# Side-chain replacements in a minibinder against a Paraburkholderia death domain-containing protein

The site on this death domain-containing protein from Paraburkholderia posed a problem of mixed chemistry. Nonpolar side chains on its helices and an adjoining loop lay among acidic and basic residues, so a binder had to cover an oily surface while accommodating charges of both signs.

Target sequence, possibly a single domain of the protein: MVPHLSGRENEIEHINVMCLQLFDRWCEARSVVPLRHLLRGWPLMNSDPESLRRLGTALRDLRREHLHDSNDASFQKVCELSDCVEELLAPASLPAWATSGR

Starting sequence of the 70-residue, four-helix binder: SPKERARELARQFADLVRQFAEAGPGDPAAQERAKRQQQALADSREFNDALEENTPADIEVAHTELRKYL

Predicted complex (target, then binder):
Amino acid sequence: MVPHLSGRENEIEHINVMCLQLFDRWCEARSVVPLRHLLRGWPLMNSDPESLRRLGTALRDLRREHLHDSNDASFQKVCELSDCVEELLAPASLPAWATSGR
Amino acid sequence: SPKERARELARQFADLVRQFAEAGPGDPAAQERAKRQQQALADSREFNDALEENTPADIEVAHTELRKYL
């Protein structure tokens, strides 16, 4: 059984849809600075680690400095997305010693 | 014009996402080419300068194109 493969593909699609919701919101608000950060890493083309790292960096930058949306819902969604991306980047069911030795 | 240039870059960005999606898992070489080209565009000075010039119409072009695939 390979459940994490189906979970990864579903999670990629979920991340892209959540990012689309932010994209829609920021386009309507004409919030160009958050859009600039988002477009550097989104959409995810596949589960490639390089693509995930790019989006993770964009999301961390968004969390840090650039959310001017009229509500905290955008910030919460960015935090959720950042967590999702970090989880996909880590082979996370293993202890750190198991991944760092390879 | 700067607005027209930014619209063109947004369309190029969306076209690369489209090419990736349309290639699908059956053509991984095409997927990789589209991914590499999209990443190069997103990192380019021209693309980032166009976004930083705050042209809402250009962002709406990218929005319209990306919604078709997501």

All structures and outcomes here were computed rather than measured, and experiments might disagree with them. Each variant was made from, and compared with, the parent sequence, meaning the best design up to that point. Replacements were carried forward only where stated.

1. N48S shortened an asparagine in binder helix 3 that grazed target R36 and R40. The variant was predicted to bind worse. Its bound position was uncertain, and such faint original contacts explained little, although serine may have been too short to reach the arginines.

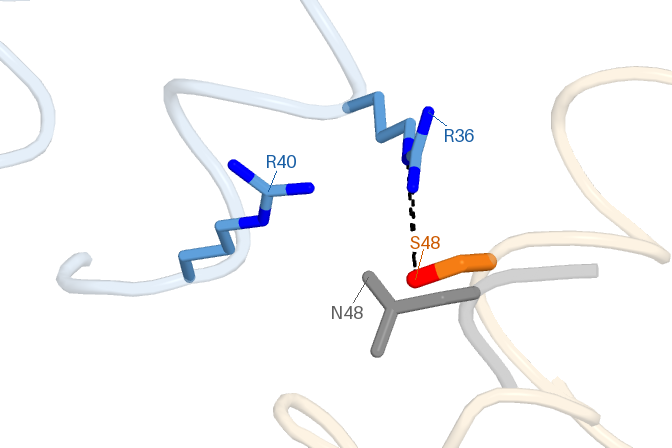
N48S near target R36 and R40, with the old side chain in gray, the new one in orange and target residues in blue. The close-ups each come from a single predicted structure, whose polar contacts are dashed; some don't hold up in repeat predictions, and the text doesn't count them.

2. Q38W put tryptophan in place of a helix 2 glutamine that rested against target M45. The replacement was computed to be unfavorable. No reliable complex emerged, possibly because the large, rigid indole could not fit against the target loop where a flexible glutamine had.

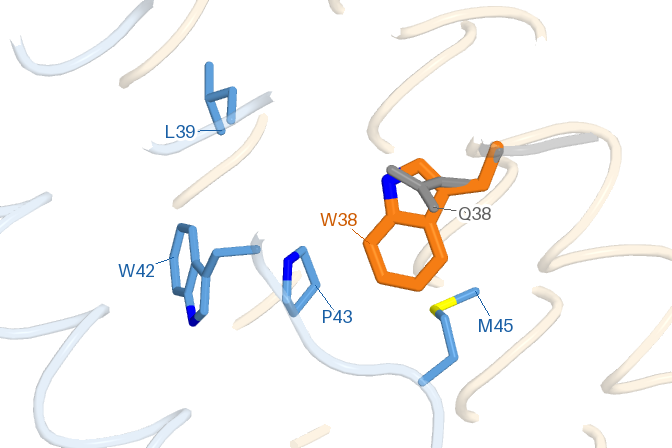
Q38W, overlaid on the parent's pose, with target L39, W42, P43 and M45.

3. A21Q lengthened a helix 1 alanine that had no persistent contact with the target. Predicted affinity increased, and the variant became the parent sequence. The glutamine had no consistent target partner either, so the contacts did not account for the gain.

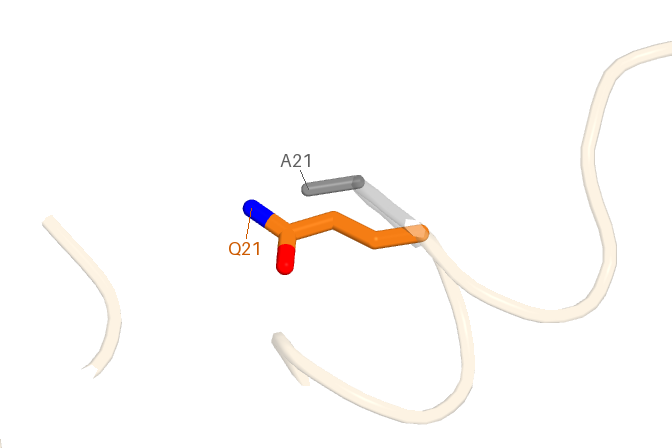
A21Q, with no target residue near enough to be drawn.

4. K35F, Q39D and D43Q were combined in helix 2. Binder K35 had touched target M45 and formed salt bridges with D48 and E50, while binder Q39 lay against target R54 and binder D43 paired with its charge. The variant scored far below the parent sequence and could not be placed reliably. Removing complementary charges was a plausible cause, but no single replacement could be blamed.

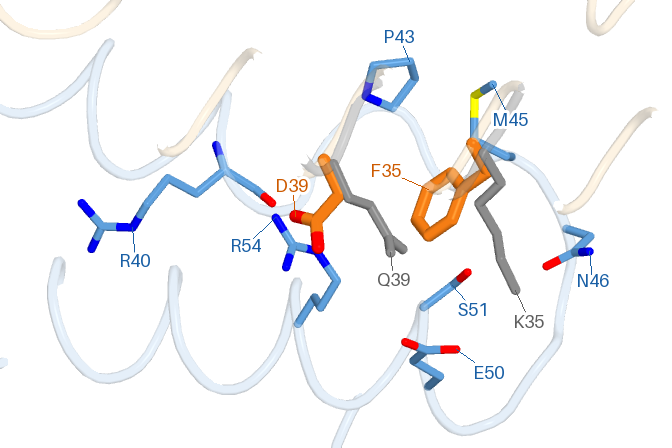
K35F and Q39D, overlaid on the parent's pose, with target R40, P43, M45, N46, E50, S51 and R54.

5. F20G removed a helix 1 aromatic ring that lay against target M45 and N46. A large predicted loss followed, with no well-defined bound arrangement. With nothing added nearby to compensate, glycine probably left this part of the target loop uncovered, and it may also have loosened the helix.

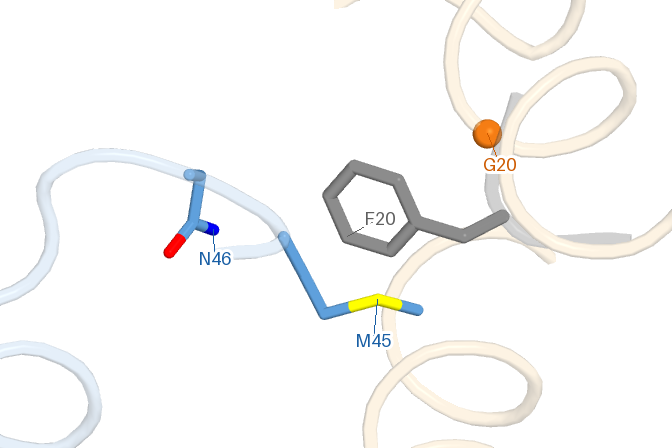
F20G, overlaid on the parent's pose, with target M45 and N46.

6. A62L enlarged a helix 4 alanine that made no lasting contact with the target. The variant was predicted to bind far better, and L62 was carried forward. The leucine lightly touched target F23 and L39, and binder L66 gained contact with target P43. The benefit seemed large for such modest contacts, but leucine may have filled a nonpolar gap and helped seat the helix.

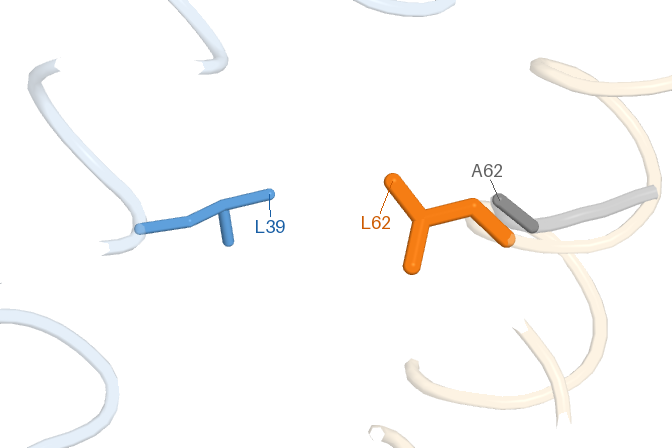
A62L beside target L39.

7. K35S, N48K and H63R altered helices 2, 3 and 4. Binder K35 had touched target M45 and paired with D48, and binder N48 had leaned on target R36. Binder H63 had contacted target F23 and C27 while hydrogen-bonding to D24. Predicted affinity decreased sharply. Although R63 formed a salt bridge with target D24, S35 lost the pairing with target D48, and K48 brought positive charge close to target R36. Binder Q38, E52 and L66 also lost contacts. Lost attraction and added repulsion may both have contributed, but their effects were not separated.

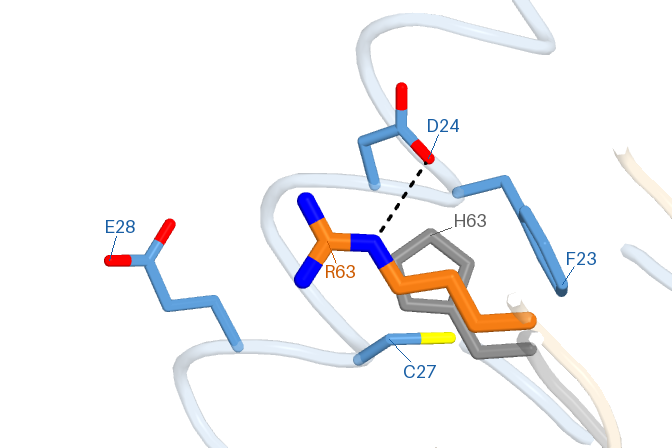
H63R among target F23, D24, C27 and E28.

8. F20L exchanged the helix 1 phenylalanine, then in contact with target M45, for a smaller aliphatic residue. It scored below the parent sequence. Leucine still reached M45, but binder K35 and Q38 no longer did, and binder F13 lost target P43. In this background, the ring's bulk apparently helped neighboring side chains fit around the loop.

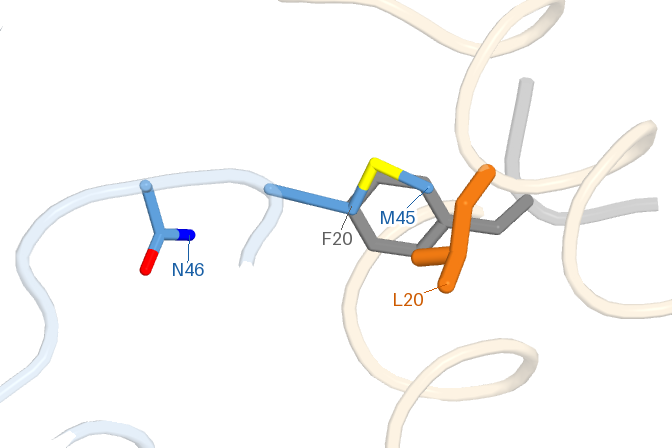
F20L beside target M45 and N46.

9. R67E reversed the charge of a helix 4 arginine that lay along target L20 and formed a salt bridge with D24. The result was a predicted loss. Glutamate only brushed L20, the bridge disappeared, and contacts shifted elsewhere in the interface. An acidic side chain was probably a poor match for the neighborhood of target D24.

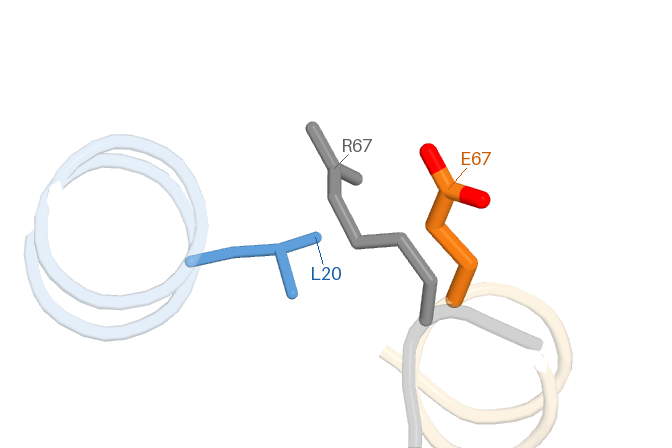
R67E near target L20, with the old binder overlaid on the new pose.

10. L51M replaced a helix 3 leucine that sat against target R36. Predicted affinity was essentially unchanged, and leucine stayed. Methionine touched target L35 and L39 as well as R36, and binder L62 settled against target L39. The wider contact may have been offset by the cost of ordering a more flexible side chain.

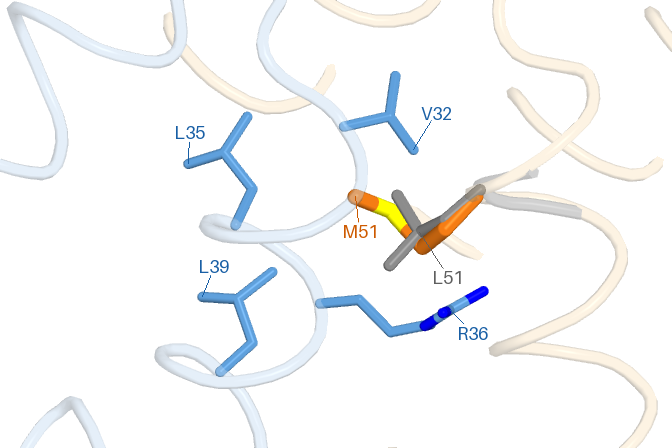
L51M among target V32, L35, R36 and L39.

11. Q39N removed a methylene from a helix 2 glutamine that rested on target R54. The variant scored about level with the parent sequence and was not retained. Asparagine kept that contact and added a hydrogen bond to R54, while binder E32 came near the like-charged target E50. These effects may have canceled, or either amide may simply have sufficed.

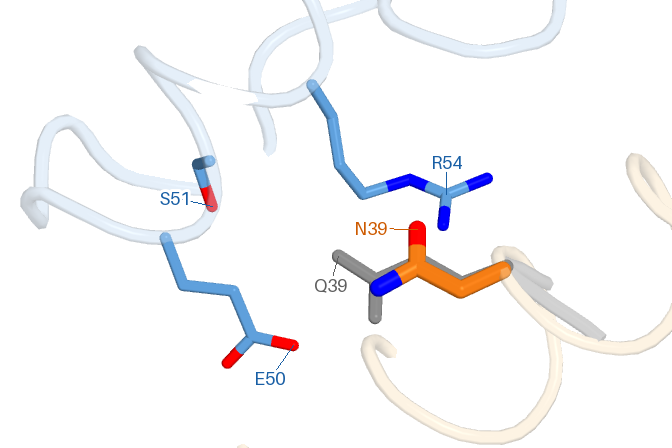
Q39N with target E50, S51 and R54.

12. P56D replaced a proline near the start of helix 4 that touched target R30 and hydrogen-bonded to it through the backbone. The replacement was computed to be favorable and entered the parent sequence. Aspartate formed a salt bridge with R30. Binder L51, T55 and I59 gained contacts with target V32, R30 and L35, respectively, while binder E52 drew away from target R36. Charge pairing was the likely benefit, and aspartate also generally suits the first turn of a helix.

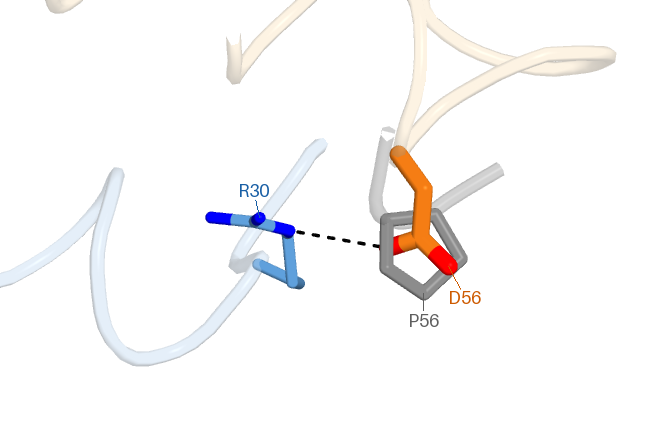
P56D beside target R30.

13. V17Y and F20G in helix 1 were combined with D58F in helix 4. Binder V17 had contacted target P43 and M45, binder F20 had covered target M45 and N46, and binder D58 had lacked a regular partner. The variant was predicted to bind better, and all three replacements were kept. Y17 lay against target P43 and M45, whereas G20 and F58 only skimmed target M45 and L39, respectively. Binder Q21 and Q31 gained hydrogen bonds to the M45 backbone, with Q31 also nestling against that residue, and binder L66 lost target W42. Since F20G alone had been strongly unfavorable, tyrosine may have restored aromatic bulk while glycine let the glutamines approach, although no replacement could be credited individually.

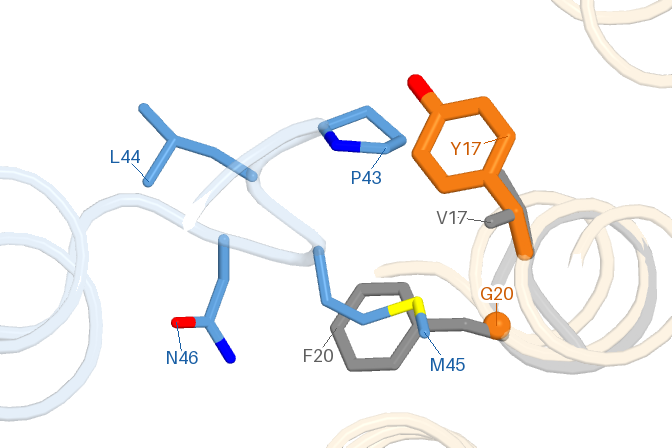
V17Y and F20G with target P43, L44, M45 and N46.

14. L66V shortened a helix 4 leucine that contacted target F23 and P43. The replacement was computed to be roughly neutral and was not adopted. Valine met target F23 and W42 instead. At target M45, binder A34 gained a contact and binder Q21 lost its hydrogen bond. The nonpolar patch facing position 66 seemed to accept either side chain.

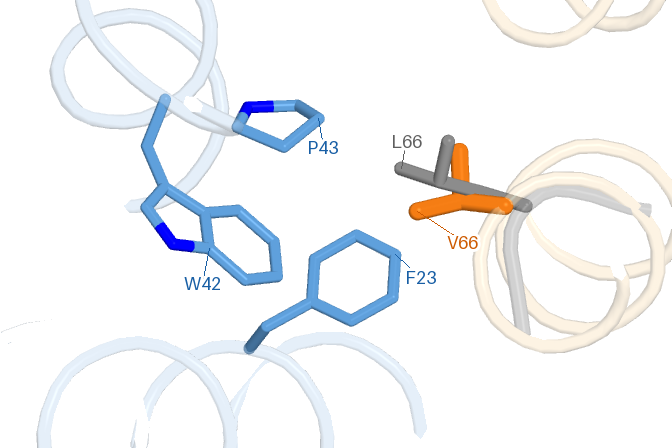
L66V among target F23, W42 and P43.

15. E52K reversed the charge of a helix 3 glutamate that was by then only in glancing contact with target V32 and R36. There was no clear predicted gain or loss, and E52 remained. Lysine merely grazed V32, which suggested that the position was too peripheral for its charge to matter much.

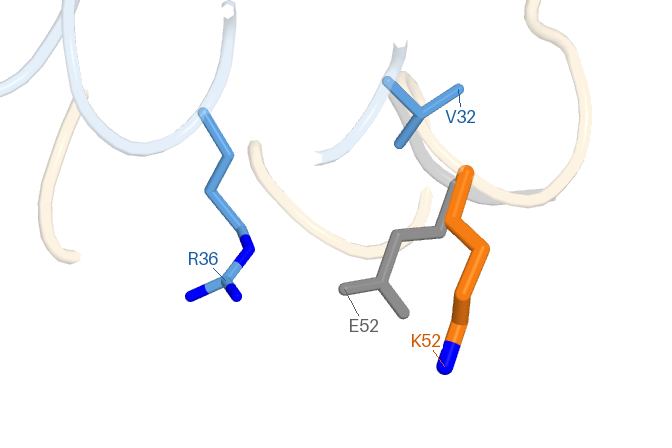
E52K near target V32 and R36.

16. K35R exchanged a helix 2 lysine that touched target M45, paired with D48 and E50, and hydrogen-bonded to S51. The variant was predicted to bind about as well as the parent sequence, so lysine was kept. Arginine preserved the M45 contact and the E50 salt bridge, and binder E32 no longer sat close to target D48. A long, positive side chain of either kind appeared sufficient.

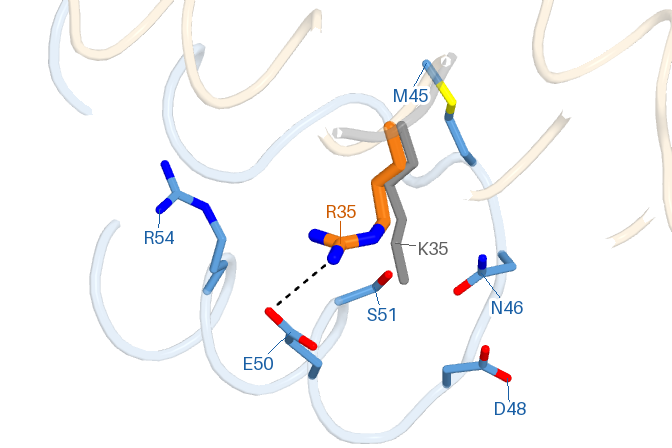
K35R with target M45, N46, D48, E50, S51 and R54.

17. N48E placed an acid at the helix 3 position that leaned on target R36. Predicted affinity hardly moved, and the parent sequence stood. Glutamate maintained the contact and added a salt bridge with R36. The attraction may have only repaid the cost of stripping water from the charged groups.

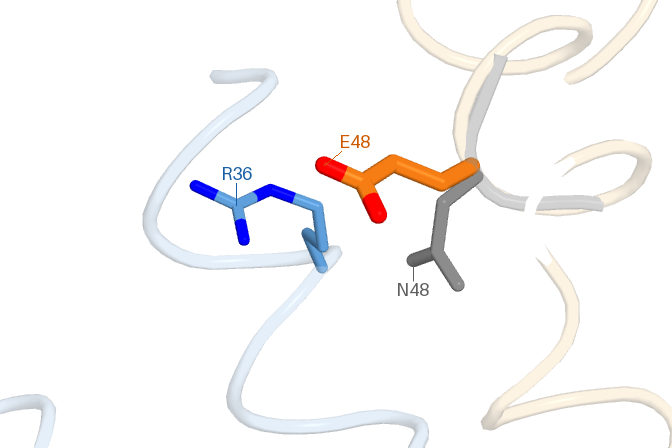
N48E beside target R36.

18. L16A in helix 1 accompanied N48I and E52S in helix 3. Binder L16 had lightly touched target M45, binder N48 had rested on target R36, and binder E52 had brushed target V32 and R36. The variant scored on a par with the parent sequence and was not carried forward. The new side chains made much the same contacts, except that S52 grazed only V32. Binder Q38 traded its contact with target M45 for a hydrogen bond to the P43 backbone, and binder Q31 lost its bond to the M45 backbone. These positions seemed tolerant, though opposing effects could have been hidden.

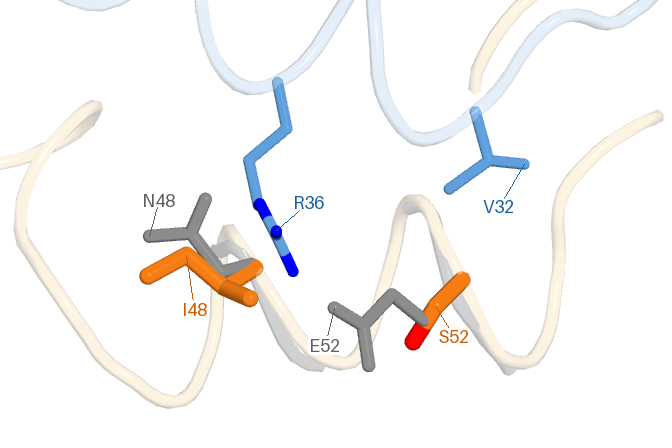
N48I and E52S near target V32 and R36.

The best design overall was variant 13, which carried V17Y, F20G, A21Q, P56D, D58F and A62L. It was predicted to bind far better than the starting sequence, and its interface was modelled with confidence.

Final sequence: SPKERARELARQFADLYRQGQEAGPGDPAAQERAKRQQQALADSREFNDALEENTDAFIEVLHTELRKYL

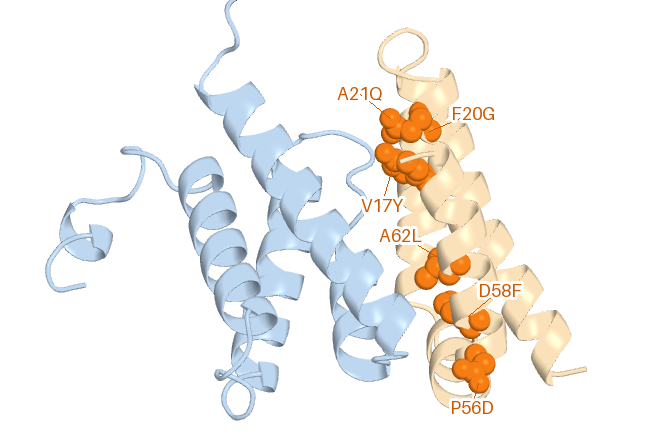
The whole final complex, with the target in pale blue, the binder in pale orange and side chains that differ from the start as orange spheres.

The predictions favored a nonpolar face on binder helix 4, with I59, L62 and L66 together covering target F23, C27, L35, L39 and P43. Leucine in place of alanine at 62 gave a large predicted gain, whereas 66 accepted leucine or valine, and 51 in helix 3 accepted leucine or methionine. At the target loop around P43 and M45, the predictions favored an aromatic residue from binder helix 1, either F20 or, in the best combination, Y17 alongside G20, with binder Q21 and Q31 hydrogen-bonding to the loop backbone.

Around this core, the favored designs matched the target's charges. They placed aspartate at binder position 56 opposite target R30, arginine at 67 opposite target D24, and lysine or arginine at 35 near target D48 and E50. They also kept binder D43 against target R54 and binder H63 against target D24, though neither was varied alone. Added polar bonds at binder positions 39 and 48 brought no computed benefit. The predictions argued against shrinking binder F20 without compensation, against tryptophan at 38, serine at 48 and glutamate at 67, and against combinations that stripped helix 2 of salt bridges.